# Fitting a nanobody to a streptococcal DJ-1/PfpI protein

How can a binder cover exposed hydrocarbon while satisfying the charges and backbone groups around it? That is the problem posed by this DJ-1/PfpI domain-containing protein from Streptococcus, whose helices and strands present all three. The structures and binding effects described here are computed, and none has been measured.

Target sequence: MKKVLCIIYPNFSLYEITTLTSTLALSFDITIDYVASENSIVVSEDGLSCQPTKTLNQIRIEDYSCVILPGMVNIGPALQDEKLISFLRSLNEQDILIAAISSSGKFQSKSCPAR

Starting nanobody: QVQLVESGGGLVQAGGTLKLSCAASGSSLRVWDLAWYRQAPGKQRELVASITSGGRTNYADSVKGRFTISKDNAENTLYLRMNSLKPEDTAVYYCKAHLNIVRYDLEYWGQGTQVTVSS

Folding the sequences together gives this model.
Amino acid sequence: MKKVLCIIYPNFSLYEITTLTSTLALSFDITIDYVASENSIVVSEDGLSCQPTKTLNQIRIEDYSCVILPGMVNIGPALQDEKLISFLRSLNEQDILIAAISSSGKFQSKSCPAR
Amino acid sequence: QVQLVESGGGLVQAGGTLKLSCAASGSSLRVWDLAWYRQAPGKQRELVASITSGGRTNYADSVKGRFTISKDNAENTLYLRMNSLKPEDTAVYYCKAHLNIVRYDLEYWGQGTQVTVSS
């Protein structure tokens, strides 16, 4: 039975994912790995200290049926995390279900696009 | 906030050489798809050269064999070495960084640096 991978990172929107994660864990008895780039505490947008269950270098994407991507207000800090960004890029080439949950904030960012 | 700053442009005689630099801050260029574009007066901006995060390069036909795109991840800087310059290479040269990940399609541009090739 395949697990679900939930990516966590500084200031992720915890409230956006809780209904989905509780349904998966409690109604379907699915194991969720909460994965961060490093083995250190990740603090959610609303201040909850979260210990990841695994790090990005401890997982194989083939073990998961779905990836949950919580929202974030500002992608800027995440852009400095090469391991996280490399993983997110790799998902473009994976045949895996991605649940990208958005907050009210928008994250499209361009400096000066060509005409 | 990602910022790109080009430098190294100037006036050069035909047949000359220039090396453009694009210094980046706010993210590591290692994970981005990078490119040089140029725009001559009255023309549309056109791709000159690109390098993917994995290192694969591509060049416009008009510059193949004369221009070389490269990067230095330690200095977080993209380069364009331009040899055998022609008056038709006269343009403002722009550095671009592109990152496509789930829910984000991010594109950043520098301000441009002028290259003028006199006959």

Numbering is sequential along each chain and follows no antibody scheme. Each step makes substitutions in the template, the best binder so far.

## The CDR3 loop

What is the expected effect of Tyr108 to Leu on binding? Essentially none, so the template stays. This CDR3 tyrosine hydrogen-bonds to target Ser109, whereas leucine finds no lasting partner. That bond seems to contribute little here.

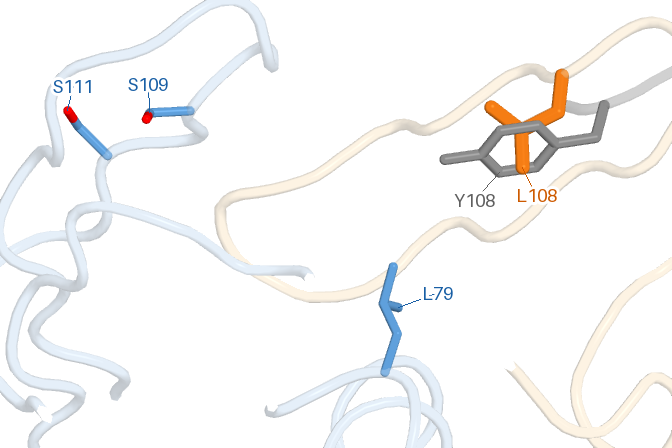
Tyr108 to Leu near target Leu79, Ser109 and Ser111, with the old side chain gray, the new one orange and the target's residues blue. Here and below, any dashes link polar atoms that lie close in one sampled model; the text follows the consensus of the predictions, so the two can differ.

Is predicted binding stronger or weaker with Val102 to Pro? Stronger, and this becomes the template. Valine touches target Leu69 and Ile98; proline keeps both and adds Leu88 and Leu91. Binder Arg103 also gains a salt bridge to target Glu16. The compact ring probably fits this hydrophobic patch better and may steady the loop.

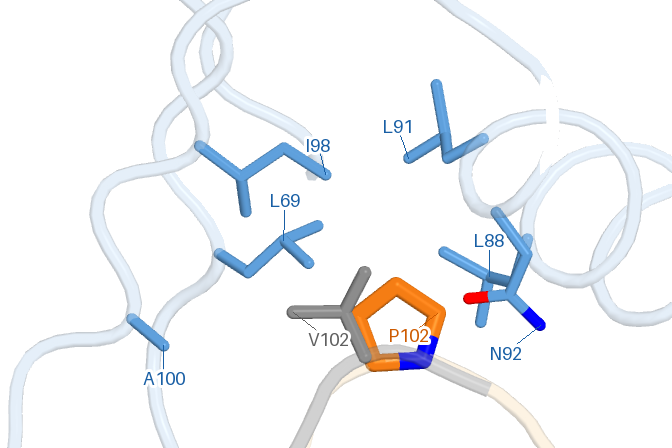
Val102 to Pro among target Leu69, Leu88, Leu91 and Ile98.

Is Leu106 to Tyr expected to make the nanobody bind better? No, it is predicted to bind worse, and leucine stays. Leucine rests against target Leu79, while tyrosine meets Ile75 instead. The larger, flat ring may be unable to sit where the branched chain does.

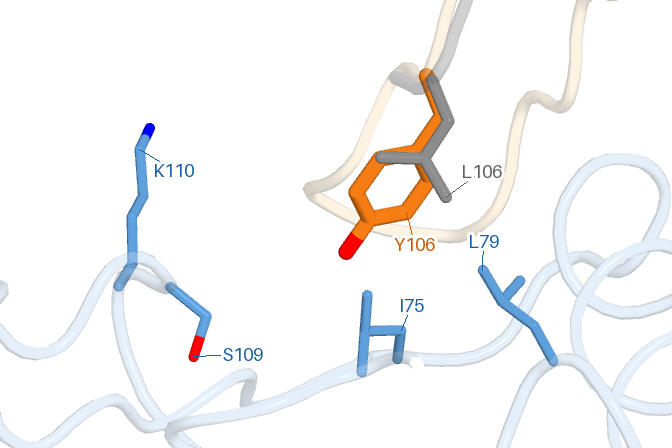
Leu106 to Tyr beside target Ile75 and Leu79.

What do Ile101 to Phe and Pro102 to Tyr together do to predicted affinity? They lower it sharply, and neither is kept. Phe101 retains target Leu88 but trades Arg89 for Ile85. Tyr102 reaches target Ala100 and Asn92 but abandons Leu69, Leu88 and Leu91. Binder Arg103 loses its bonds to target Glu16 and the Leu69 and Pro70 backbone, which a new salt bridge from binder Glu107 to target Lys110 does not appear to offset. The paired rings may be too bulky.

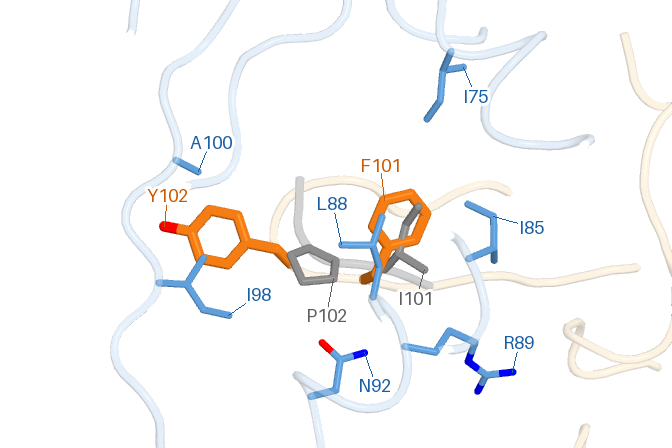
Ile101 to Phe and Pro102 to Tyr near target Ile85, Leu88, Arg89 and Ile98.

Relative to the template, would Tyr104 to Phe with Tyr108 to Phe raise or lower predicted binding? Lower it, by the calculation, so both tyrosines remain. Without a hydroxyl, residue 104 loses its hydrogen bond to the backbone of target Met72, though it still touches Ile75. Phe108 leans on target Ser109, and binder Arg103 loses its bridge to target Glu16. These losses may matter, but the two substitutions cannot be judged separately.

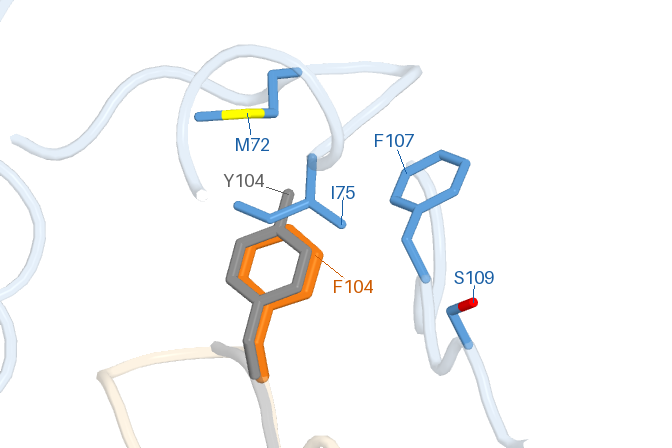
Tyr104 to Phe near target Met72, Ile75 and Phe107.

What effect is expected from Asp33 to Leu, Arg103 to Asp and Asp105 to Pro? Predicted binding is greatly diminished, with no reliable pose, so all are dropped. In the template, Asp33 of CDR1 pairs with target Arg89, Arg103 pairs with target Glu16, and Asp105 has no steady partner. Removing one charge, reversing another and constraining the backbone could each do harm.

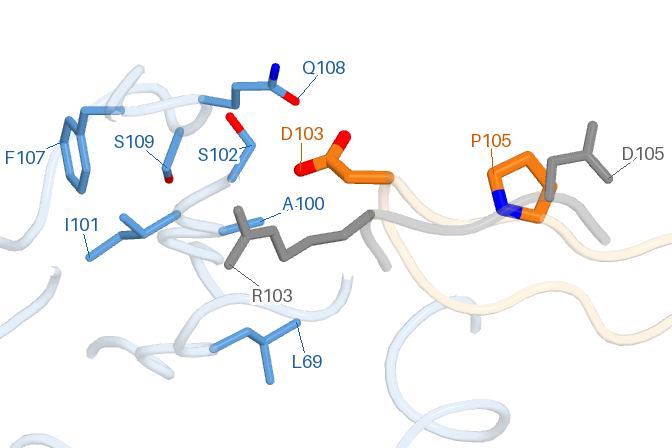
Arg103 to Asp and Asp105 to Pro near target Leu69, Ala100, Ile101 and Phe107.

## CDR1, CDR2 and CDR3 across the site

Is the variant with Ser28 to Pro, Ser53 to Gln and Tyr104 to Ala predicted to bind more strongly or more weakly? More strongly, and all three enter the template. In CDR1, Pro28 replaces a hydrogen bond to target Glu82 with packing against Gln80 and Glu82. In CDR2, Gln53 lies against target Arg89, to which serine was hydrogen-bonded. Ala104 leaves target Met72 and Ile75 for Phe107, and binder Leu106 picks up Ile75. Closer fit may outweigh the lost hydrogen bonds, though no single substitution can claim the gain.

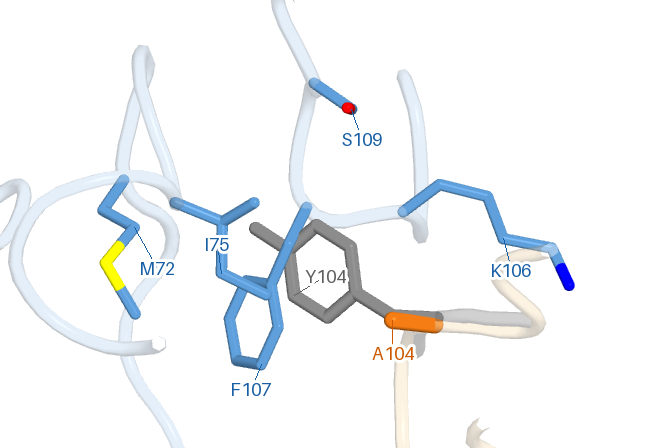
Tyr104 to Ala near target Met72, Ile75 and Phe107.

Is Arg30 to Tyr with Arg103 to Asn expected to improve binding? No, predicted binding falls steeply, and both are discarded. Tyr30 in CDR1 still touches target Glu82 but cannot form arginine's salt bridge. Asn103 hydrogen-bonds to target Tyr9 and the Pro70 backbone, yet loses Glu16, Ala100 and the backbone pairing with Phe107. A short, polar side chain may be poorly suited to these largely hydrophobic surroundings.

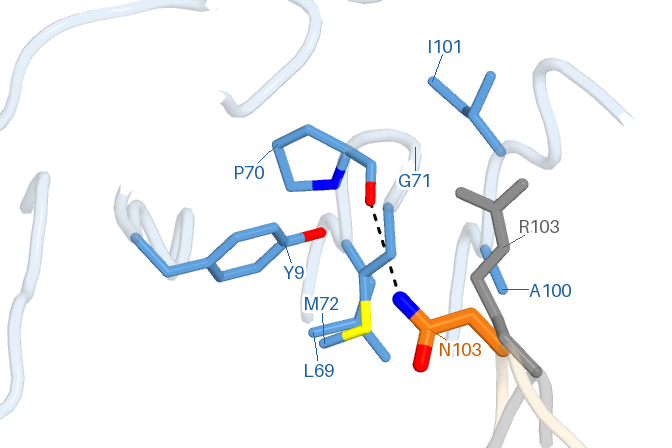
Arg103 to Asn near target Tyr9, Leu69, Pro70 and Ala100.

What do Val31 to Pro and Tyr108 to Trp do to modelled affinity? It drops a long way, and the template stands. Pro31 in CDR1 keeps valine's contacts with target Glu82, Ile85 and Arg89. Trp108 leaves target Ser109 and Ser111 for Leu79, which binder Trp32 and Leu106 both lose. The indole may crowd them out, although a cost from proline cannot be excluded.

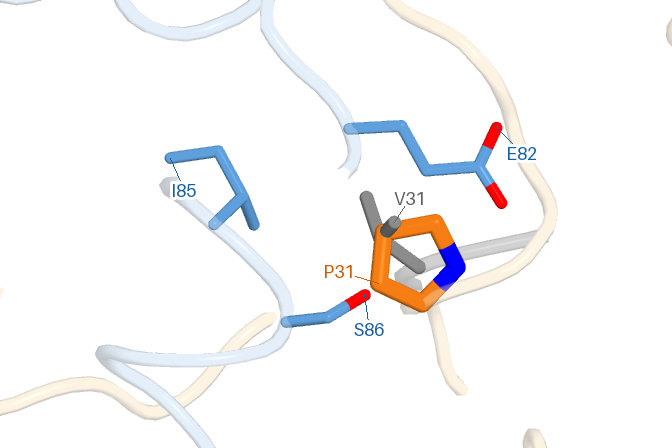
Val31 to Pro beside target Glu82, Ile85 and Ser86.

Would Gly26 to Val with Ala104 to Lys raise or lower computed binding? Lower it, most likely, so neither is carried forward. Residue 26 in CDR1 only grazes the target in either form. Lys104 touches target Ile75 in place of alanine's Phe107. A long, charged chain may fit badly here, though valine could also strain CDR1.

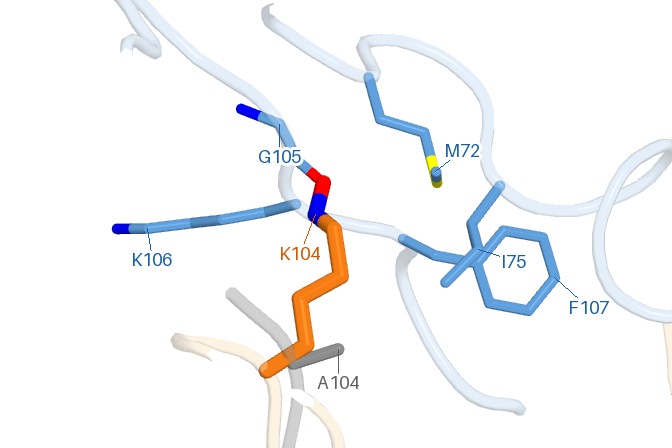
Ala104 to Lys near target Ile75, Lys106 and Phe107.

What is the expected effect of Val31 to Ile with Tyr108 to Ser? The pair is predicted to diminish binding, leaving the template unchanged. Ile31 keeps valine's contacts and adds target Leu79, but binder Ser27 stops resting on Leu79 and Pro28 loses target Gln80. Ser108 gives up the hydrogen bond to target Ser109 and merely brushes Ser111. Since leucine at 108 was tolerated without that bond, a disturbed CDR1 or serine's small size seems a likelier cause.

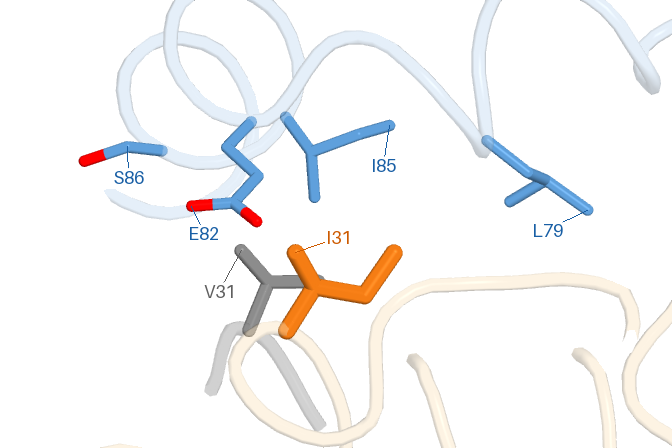
Val31 to Ile near target Leu79, Glu82 and Ile85.

Is predicted binding stronger or weaker with Val31 to Asp, Asn100 to Gln and Ile101 to Phe? Far weaker, with no trustworthy pose, and none is retained. In the template, Val31 touches target Glu82 and Ile85, Asn100 hydrogen-bonds to target Asn92, and Ile101 lies against target Leu88 and Arg89. Aspartate could repel Glu82, and the larger CDR3 residues may not fit, but the cause is unresolved.

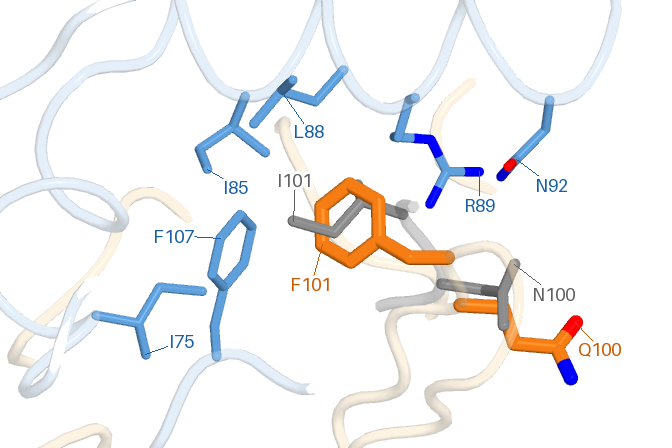
Asn100 to Gln and Ile101 to Phe, laid onto the template's pose, near target Ile85, Leu88, Arg89 and Asn92.

Is Arg30 to Lys with Arg103 to Met expected to make the nanobody bind better? Yes, predicted binding goes up, and the pair joins the template. Lys30 preserves the salt bridge to target Glu82. Met103 gives up the bridge to target Glu16 but nestles among Tyr9, Leu69 and Leu88, keeping the backbone hydrogen bond with Phe107. Binder Leu106 also gains target Phe107. Flexible, nonpolar methionine plausibly suits this patch, though its share of the gain is not isolated.

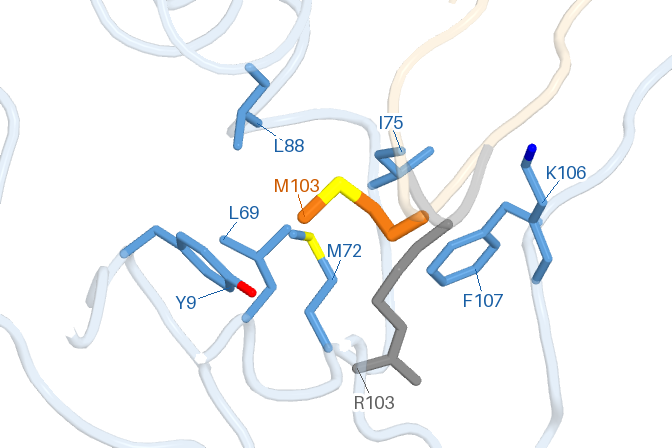
Arg103 to Met among target Tyr9, Leu69, Leu88 and Phe107.

## CDR3 along the target's strands

What do Pro102 to Leu and Met103 to Ile do to computed affinity? They lower it greatly, and both are rejected. Leu102 loses target Leu88 and Leu91, Ile103 loses target Tyr9, and binder Ala104 comes away from target Phe107. Both newcomers are hydrophobic, so shape and reach probably matter as much as polarity.

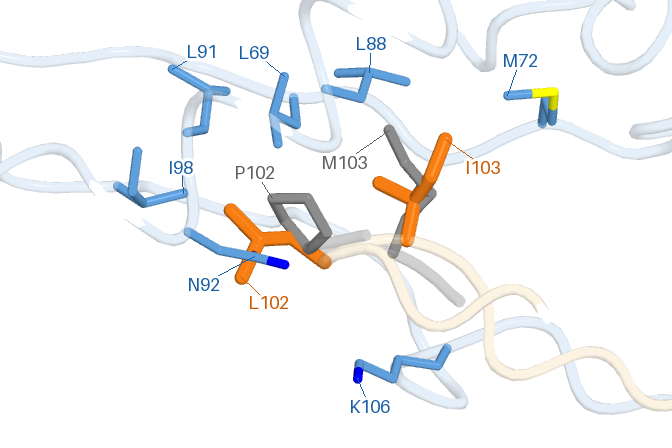
Pro102 to Leu and Met103 to Ile near target Leu69, Leu88, Leu91 and Ile98.

Relative to the template, would Ala104 to Gln raise or lower predicted binding? It is expected to lower it, so alanine stays. Glutamine still touches target Phe107, but neighbouring binder Met103 loses target Tyr9 and Leu88. The extra length may push the loop out of position.

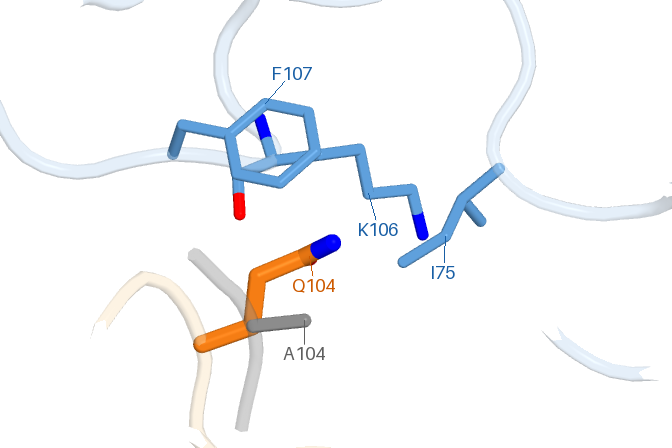
Ala104 to Gln near target Ile75, Lys106 and Phe107.

What effect is expected from Asn100 to Trp, Leu106 to Asn and Tyr108 to Arg? Predicted binding is much weaker, and the template is kept. The pose shifts. Trp100 keeps the backbone hydrogen bond to target Asn92 but loses asparagine's bond to target Lys106. Asn106 forfeits leucine's contacts with target Leu79, Phe107, Gln108 and Ser109, and Arg108 finds no stable partner. Losing the hydrophobic leucine is a plausible contributor.

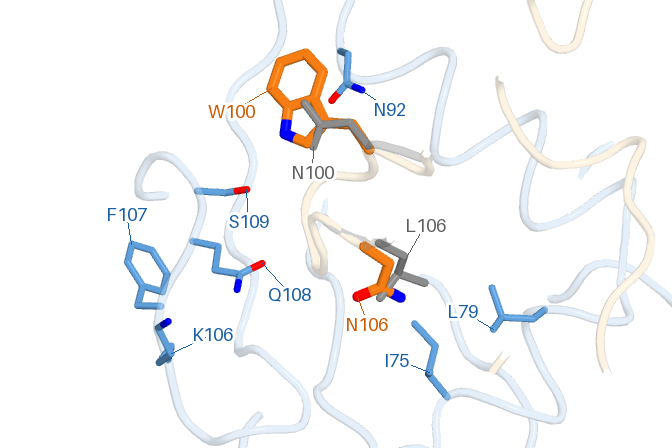
Asn100 to Trp and Leu106 to Asn near target Leu79, Asn92, Lys106 and Phe107.

## What this target wants

The best design carries Pro28, Lys30, Gln53, Pro102, Met103 and Ala104. It is predicted to bind far better than the starting nanobody, with a confidently modelled interface.

Final nanobody: QVQLVESGGGLVQAGGTLKLSCAASGSPLKVWDLAWYRQAPGKQRELVASITQGGRTNYADSVKGRFTISKDNAENTLYLRMNSLKPEDTAVYYCKAHLNIPMADLEYWGQGTQVTVSS

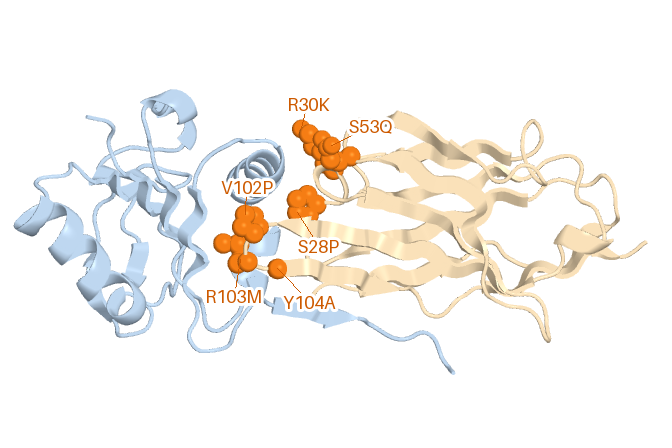
The whole final complex, with the target pale blue, the binder pale orange and side chains that differ from the start as orange spheres.

The predictions favor a closely fitted, largely nonpolar CDR3. Binder Ile101, Pro102 and Met103 cover the target patch around Tyr9, Leu69, Leu88, Leu91 and Ile98, with proline's benefit shown on its own. A small residue at binder 104 lies against target Phe107, and leucine at 106 spans target Leu79 and Phe107. Backbone hydrogen bonds from binder 103, 105 and 107 run along the target from Phe107 to Ser111.

Around this core, the favored designs keep a positive charge at binder 30 for target Glu82, valine at 31 against target Ile85, aspartate at 33 for target Arg89 and asparagine at 100 by target Asn92. Binder 108 tolerates leucine as well as tyrosine.

The predictions argue against tyrosine at binder 106 and glutamine at 104. Less certainly, because they come only in combinations, they disfavor aromatic rings at 101 and 102, short polar or branched side chains at 103, and losing the charges at 30 and 33.